# An antibody against ribonuclease P protein component 2

The target is ribonuclease P protein component 2 from a Candidatus Woesearchaeota archaeon, part of the enzyme that trims precursor tRNAs.

Target sequence: MKPLLPSLRERKRYLVYEIISNGPIQDTKTVSKTFWSAFNRYLGELGCSQAGIMILEDKYNKQNQRGVIRVNNKFVDKIIANLALIDNIDNQKTIVNTVGVSGTLKKAQGKYIAA

Starting antibody Fv: VH: QVQLPESGPRLVKPSETLSLTCSVSGESINNSDYSWTWIRQHPGKGLEWIGNIWPNGSTSYSPSLKTRLTISIDTSKNQFYLRLNSATAADTAVYYCARDRFYYSKSISQMLGLDVWGQGTTVTVSS VL: DIVMTQSPLSLPVTPGEPASISCRSSQSLLDGDGDIALDWYLQKPGQSPQLLIYLASNRASGVPDRFSGSGSGTYFTLKISRVEAEDVGVYYCMQGLEEHYTFGQGTKVEIK

Predicted starting complex, target first:
Amino acid sequence: MKPLLPSLRERKRYLVYEIISNGPIQDTKTVSKTFWSAFNRYLGELGCSQAGIMILEDKYNKQNQRGVIRVNNKFVDKIIANLALIDNIDNQKTIVNTVGVSGTLKKAQGKYIAA
Amino acid sequence: QVQLPESGPRLVKPSETLSLTCSVSGESINNSDYSWTWIRQHPGKGLEWIGNIWPNGSTSYSPSLKTRLTISIDTSKNQFYLRLNSATAADTAVYYCARDRFYYSKSISQMLGLDVWGQGTTVTVSS
Amino acid sequence: DIVMTQSPLSLPVTPGEPASISCRSSQSLLDGDGDIALDWYLQKPGQSPQLLIYLASNRASGVPDRFSGSGSGTYFTLKISRVEAEDVGVYYCMQGLEEHYTFGQGTKVEIK
């Protein structure tokens, strides 16, 4: 992308989620699959494409069950709402809470995930 | 007060693994306010970011080095490490470790950048 | 990758006079929080780099106020209001917007 077209680049936000569960949730592929299923059901193909969703599986912290989703700024609230509807992951009852949102990955990691 | 000396072999043969240690003194490496970073500088050239590691072990790697690169951390020794497999002459450089400082308050976000650097160690890859 | 382009690459200066270095990024460095992810570093001869300016315009601790940074979007400037002999070295801009950081090519500042 050339700098002459900055209006075509949506601002990205890094949403930090937390999975609350009785037992551990450590399989990042199952988490991602559950999230994609929920996003597709509520946003559809066009909505998911517009939302610019990227699930950063390699940034998942198994100790506190927190991870990062990159999303276009305009879709942050919709993704928060969709995550809140997820009540089961890996055959466990869950709550998926949003801990915070940051403008870069490094800020999200420093503020909400690293410890 | 905080110091980040780099150590390791100064000469590496082609195809062997380049291995460096950064020893952190004056503070604990296990602090969520920082990530720990490797940067190199080829002879007569500018700075190149290699990658970083958080205390929880999470890493980020330069795309050009990712397939050969491992950064690891040992919080009990207060050290973090660089391993670059299959070294070539193109890996000849001065290698720096650095601390990437993040500081947040409720009303402002502060990121102070790479605020502490080691003295650098020269590594030559040559037969 | 975000490409960082500095100008000039070599800057002969006269002590006591102003100097200016520019840096251009291939895309906006405005992050999702409204911060400008642009740093300036100085590497004096024979030394490790040191942080001068973070978030485009904030001086790091101990940096004299003759150094100032400005800019937004894709174009940034480092100014030295009155150059001193101790200011010689190579100046680098760096983007901190993306997961992997990239530096400009460097601007070598030296006394005429």

The site is rich in positive charge. One helix carries Lys106, Lys107, Gln109, Gly110 and Lys111, another carries Lys59, and Arg11 and Arg13 lie nearby.

Binder residues are marked HC (heavy chain) or LC (light chain) and numbered sequentially along each chain; unmarked residues are the target's. Every structure and outcome here is a computer prediction, with nothing measured at the bench. Each variant is compared with its parent, the best design so far.

## The heavy- and light-chain loops

Problem: Is predicted binding gained or reduced with HC Y104F?

Solution: Gained. In CDR-H3, HC Tyr104 rests against Lys111, whereas phenylalanine holds no steady contact. However, neighbouring HC Tyr103 now packs against Gly110 and hydrogen-bonds to its backbone, so removing the hydroxyl may let the loop resettle. This variant becomes the parent.

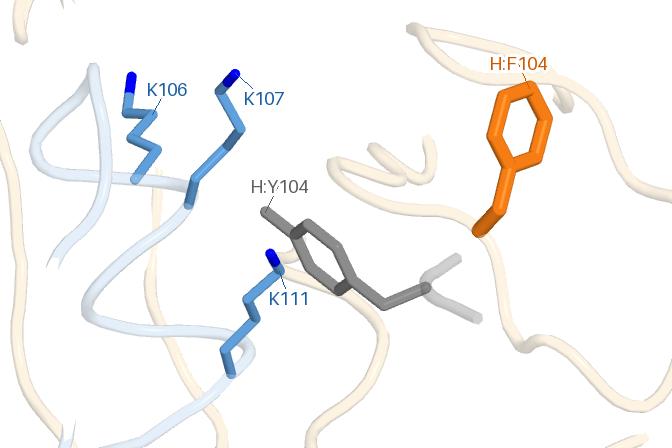
HC Y104F near Lys106, Lys107 and Lys111, with the old side chain gray, the new one orange and target residues blue. Only one of the repeated predictions is pictured each time, with dashes for its possible hydrogen bonds; some don't hold up in repeat predictions, and the text doesn't count them.

Problem: Quickly, do LC Q27R, D33N and Y101F improve binding?

Solution: No, predicted binding is worse, and the pose shifts. LC Asp33, in CDR-L1, forms salt bridges with Arg13 and Lys107, while LC Tyr101, in CDR-L3, leans on Lys106. Neither replacement keeps a steady contact, and LC position 27 has none either way. The lost charge is a plausible cause, but is not isolated.

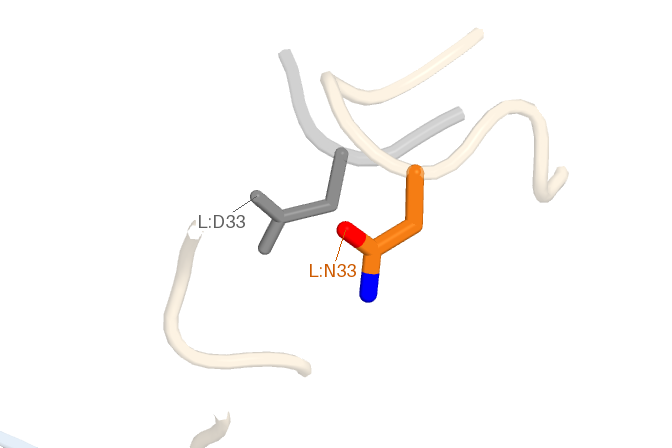
LC D33N, with the old binder laid onto the new pose and no target residue close enough to draw.

Problem: Does HC S60E make a better binder?

Solution: No, it is predicted to make a worse one. HC Ser60, in CDR-H2, only grazes Lys59 and Lys106. Glutamate forms a salt bridge with Lys59, but LC Glu99 loses its own, and HC Trp54 leaves Ala114. The two acids may compete for one lysine.

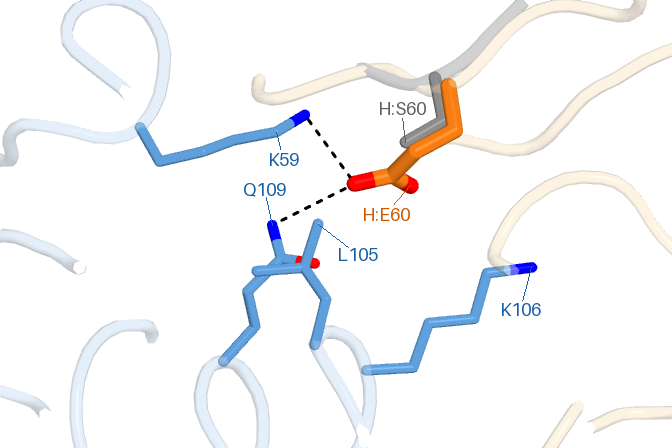
HC S60E with Lys59, Leu105, Lys106 and Gln109.

## CDR-L1 and its partner loops

Problem: Does the LC L30I variant outperform the parent?

Solution: No, they are predicted to perform alike. Leucine lies against Arg11 and isoleucine merely brushes it, suggesting that this contact matters little. The parent stays.

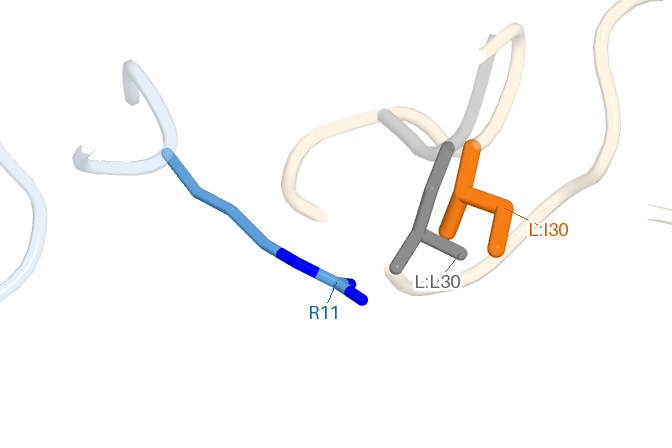
LC L30I beside Arg11.

Problem: Do HC W54L, LC Q27D and LC D33Q compromise binding?

Solution: Yes, predicted binding suffers severely. In the parent, the broad ring of HC Trp54 covers Lys106, Gln109, Gly110 and Ala114 and hydrogen-bonds to Gln109, while LC Asp33 supplies its salt bridges. LC Gln27 has no steady contact. The variant has no reliably modelled placement, so we can only suspect the lost ring and charge.

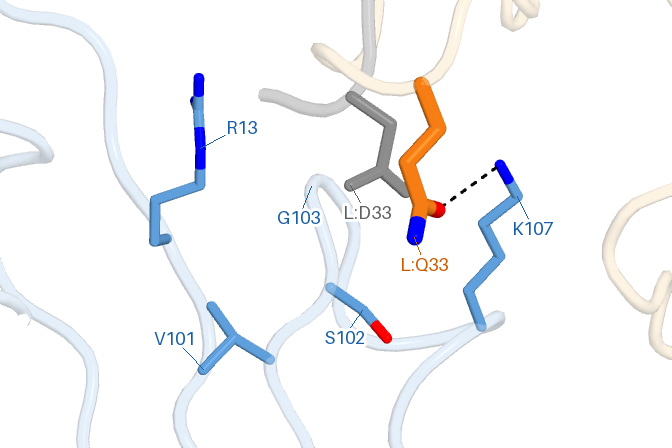
LC D33Q with Arg13, Ser102, Gly103 and Lys107.

Problem: Could you say whether the binder attaches better after LC G32F?

Solution: No, it is expected to attach far less well. The backbone of LC Gly32 hydrogen-bonds to Arg13 and Gly103. Phenylalanine trades those bonds for packing against Arg13, and CDR-H3 loses contacts with Lys107 and Gly110. Glycine probably permits a backbone shape or close approach that a bulky residue cannot.

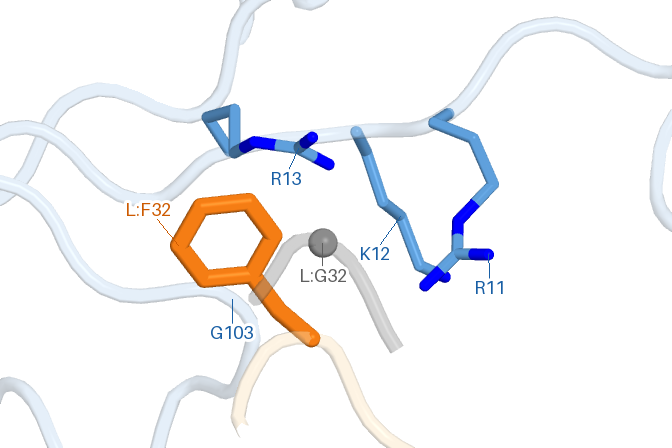
LC G32F with Arg11, Lys12, Arg13 and Gly103.

Problem: Is binding gained or reduced with HC Y103I, LC D31S and LC E99Q?

Solution: Greatly reduced, in the prediction. HC Ile103 lacks the tyrosine's contacts with Gly110 and Lys111. LC Ser31 gives up a salt bridge to Lys107, and LC Gln99 one to Lys59. Hydrogen bonds to Gln109 also disappear. Removing acids from a basic site is plausibly costly, though the changes cannot be separated.

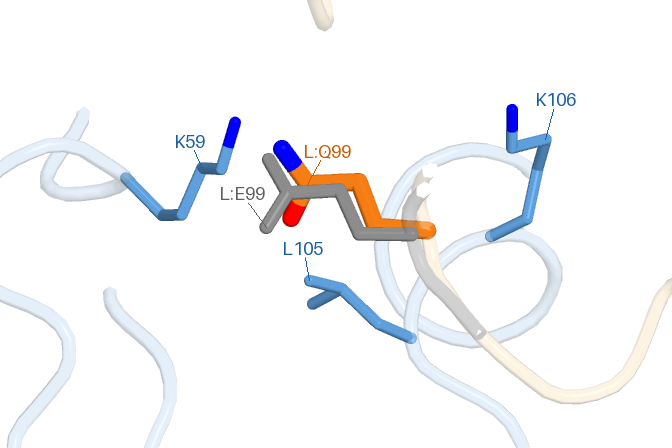
LC E99Q with Lys59, Leu105 and Lys106.

## CDR-H2 and the interface margins

Problem: Briefly, does HC S58I improve binding?

Solution: Yes, predicted binding goes up. HC Ser58 hydrogen-bonds to Gln109, whereas isoleucine nestles against Lys59 and Asn61. Lysine has a long hydrocarbon stem, and covering it may be worth more than the lost bond. This variant becomes the parent.

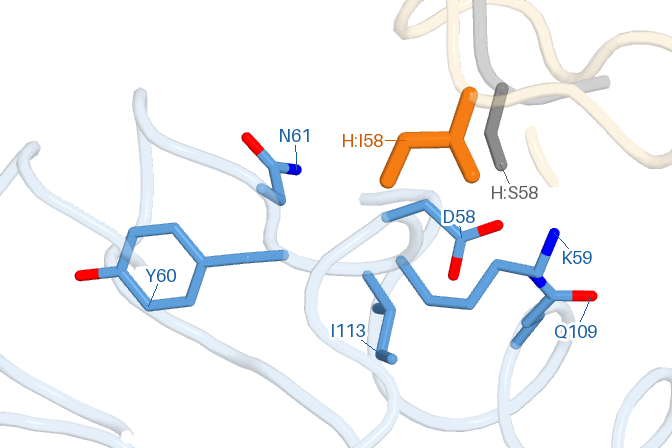
HC S58I with Lys59, Asn61 and Gln109.

Problem: Does HC S105T make a better binder?

Solution: No, it is predicted to be no different. Neither residue at this CDR-H3 position steadily touches the target, so the extra methyl group seems to have little to do. Serine stays.

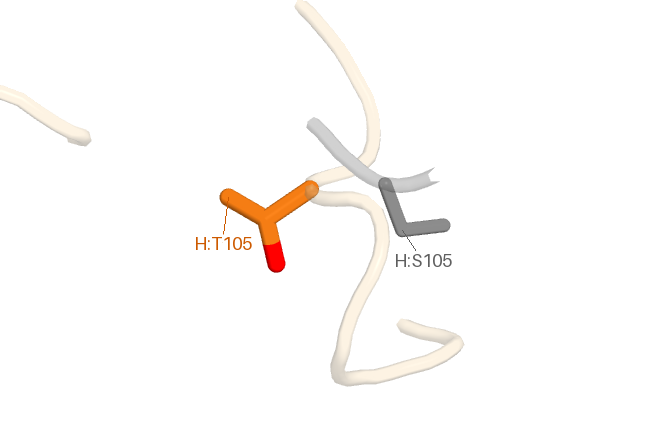
HC S105T, with no target residue close enough to draw.

Problem: Does the HC L114M variant outperform the parent?

Solution: No, their modelled binding is alike. One hydrophobic CDR-H3 residue replaces another, and neither engages the target. Leucine stays.

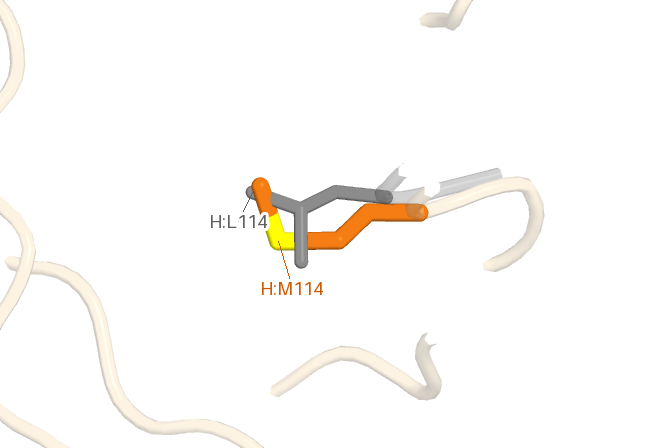
HC L114M, with no target residue within drawing range.

Problem: Does LC G34M compromise binding?

Solution: No, it is predicted to match the parent. Glycine skims Arg11 and methionine packs against it, but LC Leu30 loses its own hold there. The exchange may cancel out, and new heavy-chain contacts bring no evident benefit. The change is not kept.

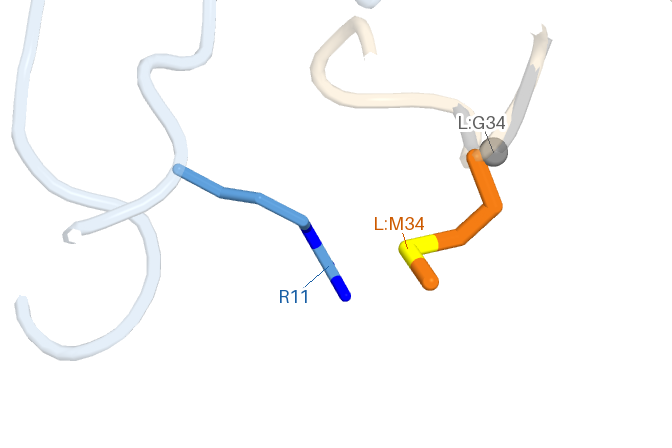
LC G34M beside Arg11.

## The loops around the target's lysines

Problem: Would you say the binder attaches better after HC D100E, HC I108T and LC A37E?

Solution: Yes, it is expected to attach better. None of the original residues steadily contacts the target. Now LC Glu37, in CDR-L1, lies against Thr104 and forms a salt bridge with Lys107. In CDR-H3, HC Thr108 grazes Lys111 and HC Glu100 makes no steady contact. Elsewhere, HC Asn52 meets Lys106, HC Phe104 meets Lys107, and HC Ser105 gains a backbone hydrogen bond with Lys111. The salt bridge is an attractive explanation, but credit belongs to the trio, which is carried forward.

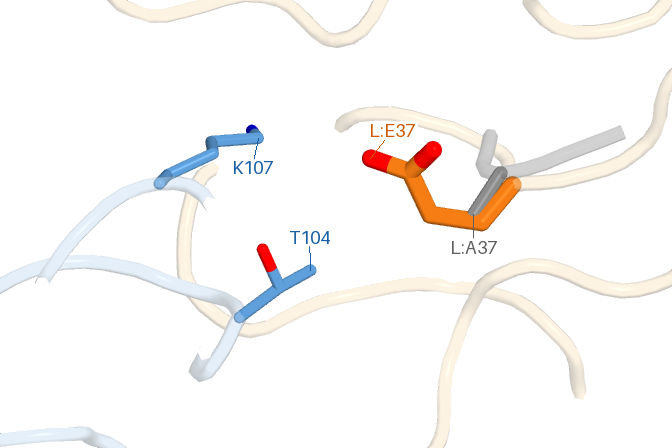
LC A37E with Thr104 and Lys107.

Problem: Is predicted binding gained or reduced with HC S105D, HC S109D and LC E99D?

Solution: Reduced. The two CDR-H3 serines make backbone hydrogen bonds with Lys111 and Lys107 respectively, and the aspartates lose both. LC Asp99 still touches Leu105 but loses the bonds to Lys59 and Lys106, perhaps through shorter reach. Other acids pick up Lys106 without making up the difference, suggesting that placement matters more than total charge.

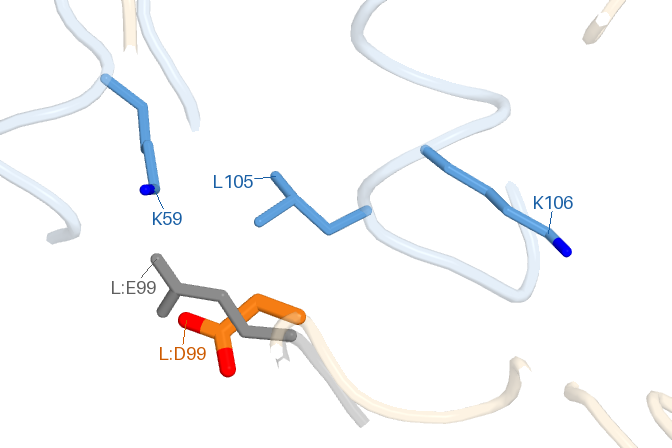
LC E99D with Lys59, Leu105 and Lys106.

Problem: In short, do HC T59W, S60W and M111T improve binding?

Solution: No, predicted binding is far worse. HC Trp59 keeps the backbone hydrogen bond to Lys59, while HC Trp60 swaps a hydrogen bond for packing against Lys59 and Leu105. HC Ile58 moves from Lys59 and Asn61 to Gln109. In CDR-H3, HC Met111 spans Thr104, Lys106 and Lys107, whereas threonine hardly reaches Lys107. Crowding, lost packing or both may be responsible.

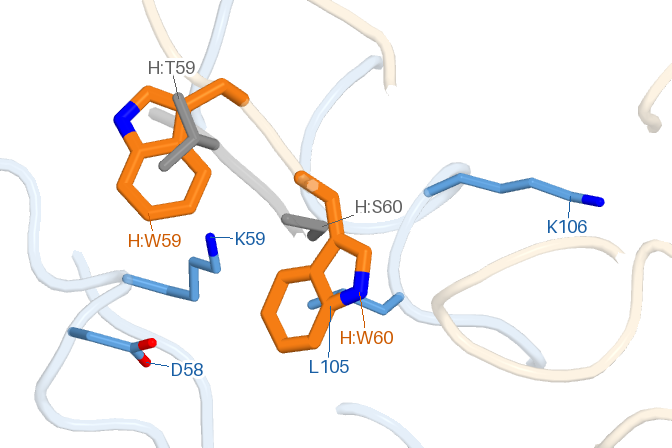
HC T59W and S60W with Asp58, Lys59, Leu105 and Lys106.

Problem: Does HC F102S make a better binder?

Solution: No, the prediction is about the same. Serine preserves this CDR-H3 position's packing against Lys106 and adds a hydrogen bond to its backbone. Nearby contacts are both gained and lost, so the ring appears dispensable. The parent stays.

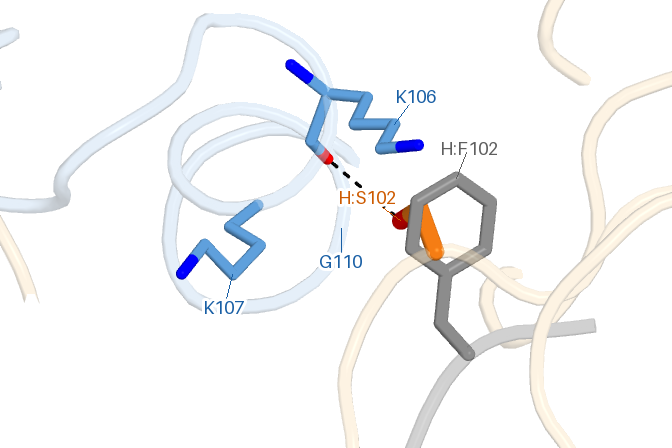
HC F102S with Lys106, Lys107 and Gly110.

Problem: Does the LC D33Y variant outperform the parent?

Solution: No, it is predicted to underperform badly. Tyrosine lies against Arg13 and Val101 through Gly103, but forfeits aspartate's salt bridges to Arg13 and Lys107 and its hydrogen bond to the Gly103 backbone. This lone change suggests that packing cannot replace the carboxylate, consistent with the asparagine and glutamine variants.

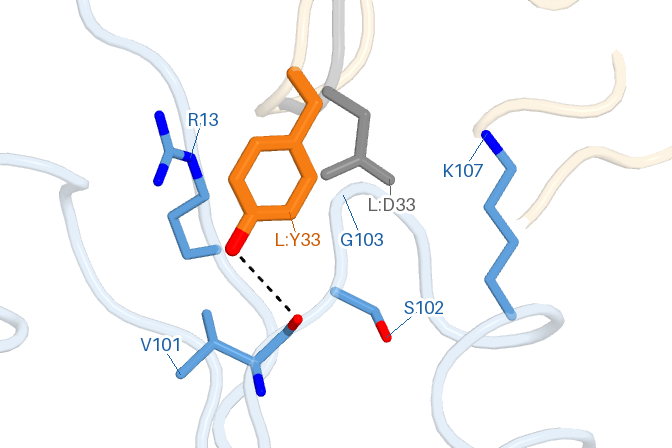
LC D33Y with Arg13, Val101, Ser102, Gly103 and Lys107.

## The whole interface

The best design carries HC S58I, D100E, Y104F and I108T with LC A37E, and is predicted to bind far better than the starting antibody.

Final sequence: VH: QVQLPESGPRLVKPSETLSLTCSVSGESINNSDYSWTWIRQHPGKGLEWIGNIWPNGITSYSPSLKTRLTISIDTSKNQFYLRLNSATAADTAVYYCARERFYFSKSTSQMLGLDVWGQGTTVTVSS VL: DIVMTQSPLSLPVTPGEPASISCRSSQSLLDGDGDIELDWYLQKPGQSPQLLIYLASNRASGVPDRFSGSGSGTYFTLKISRVEAEDVGVYYCMQGLEEHYTFGQGTKVEIK

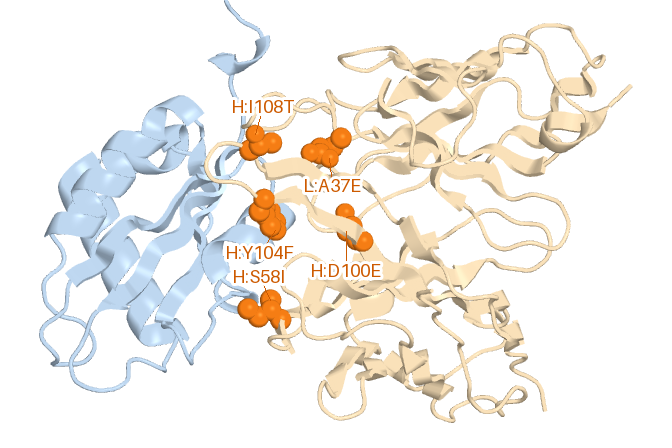
The final complex, with the target pale blue, the binder pale orange and changed side chains as orange spheres.

What does this target want? The predictions favor well-placed acids: LC Asp31, Asp33, Asp35 and Glu37 around the target's Lys107, with LC Asp33 also reaching Arg13, and LC Glu99 paired with Lys59. They also favor glycine at LC position 32.

On the heavy chain, the favored design sets hydrophobic side chains against the helices: HC Trp54, Ile58, Phe104 and Met111. The evidence for HC Trp54, HC Met111 and every acid except LC Asp33 comes only from contacts or combined changes.

The predictions discourage neutralizing LC Asp33, adding bulk at LC position 32 or placing a rival acid at HC position 60. More tentatively, they disfavor shortening LC Glu99 or crowding CDR-H2 with extra tryptophans.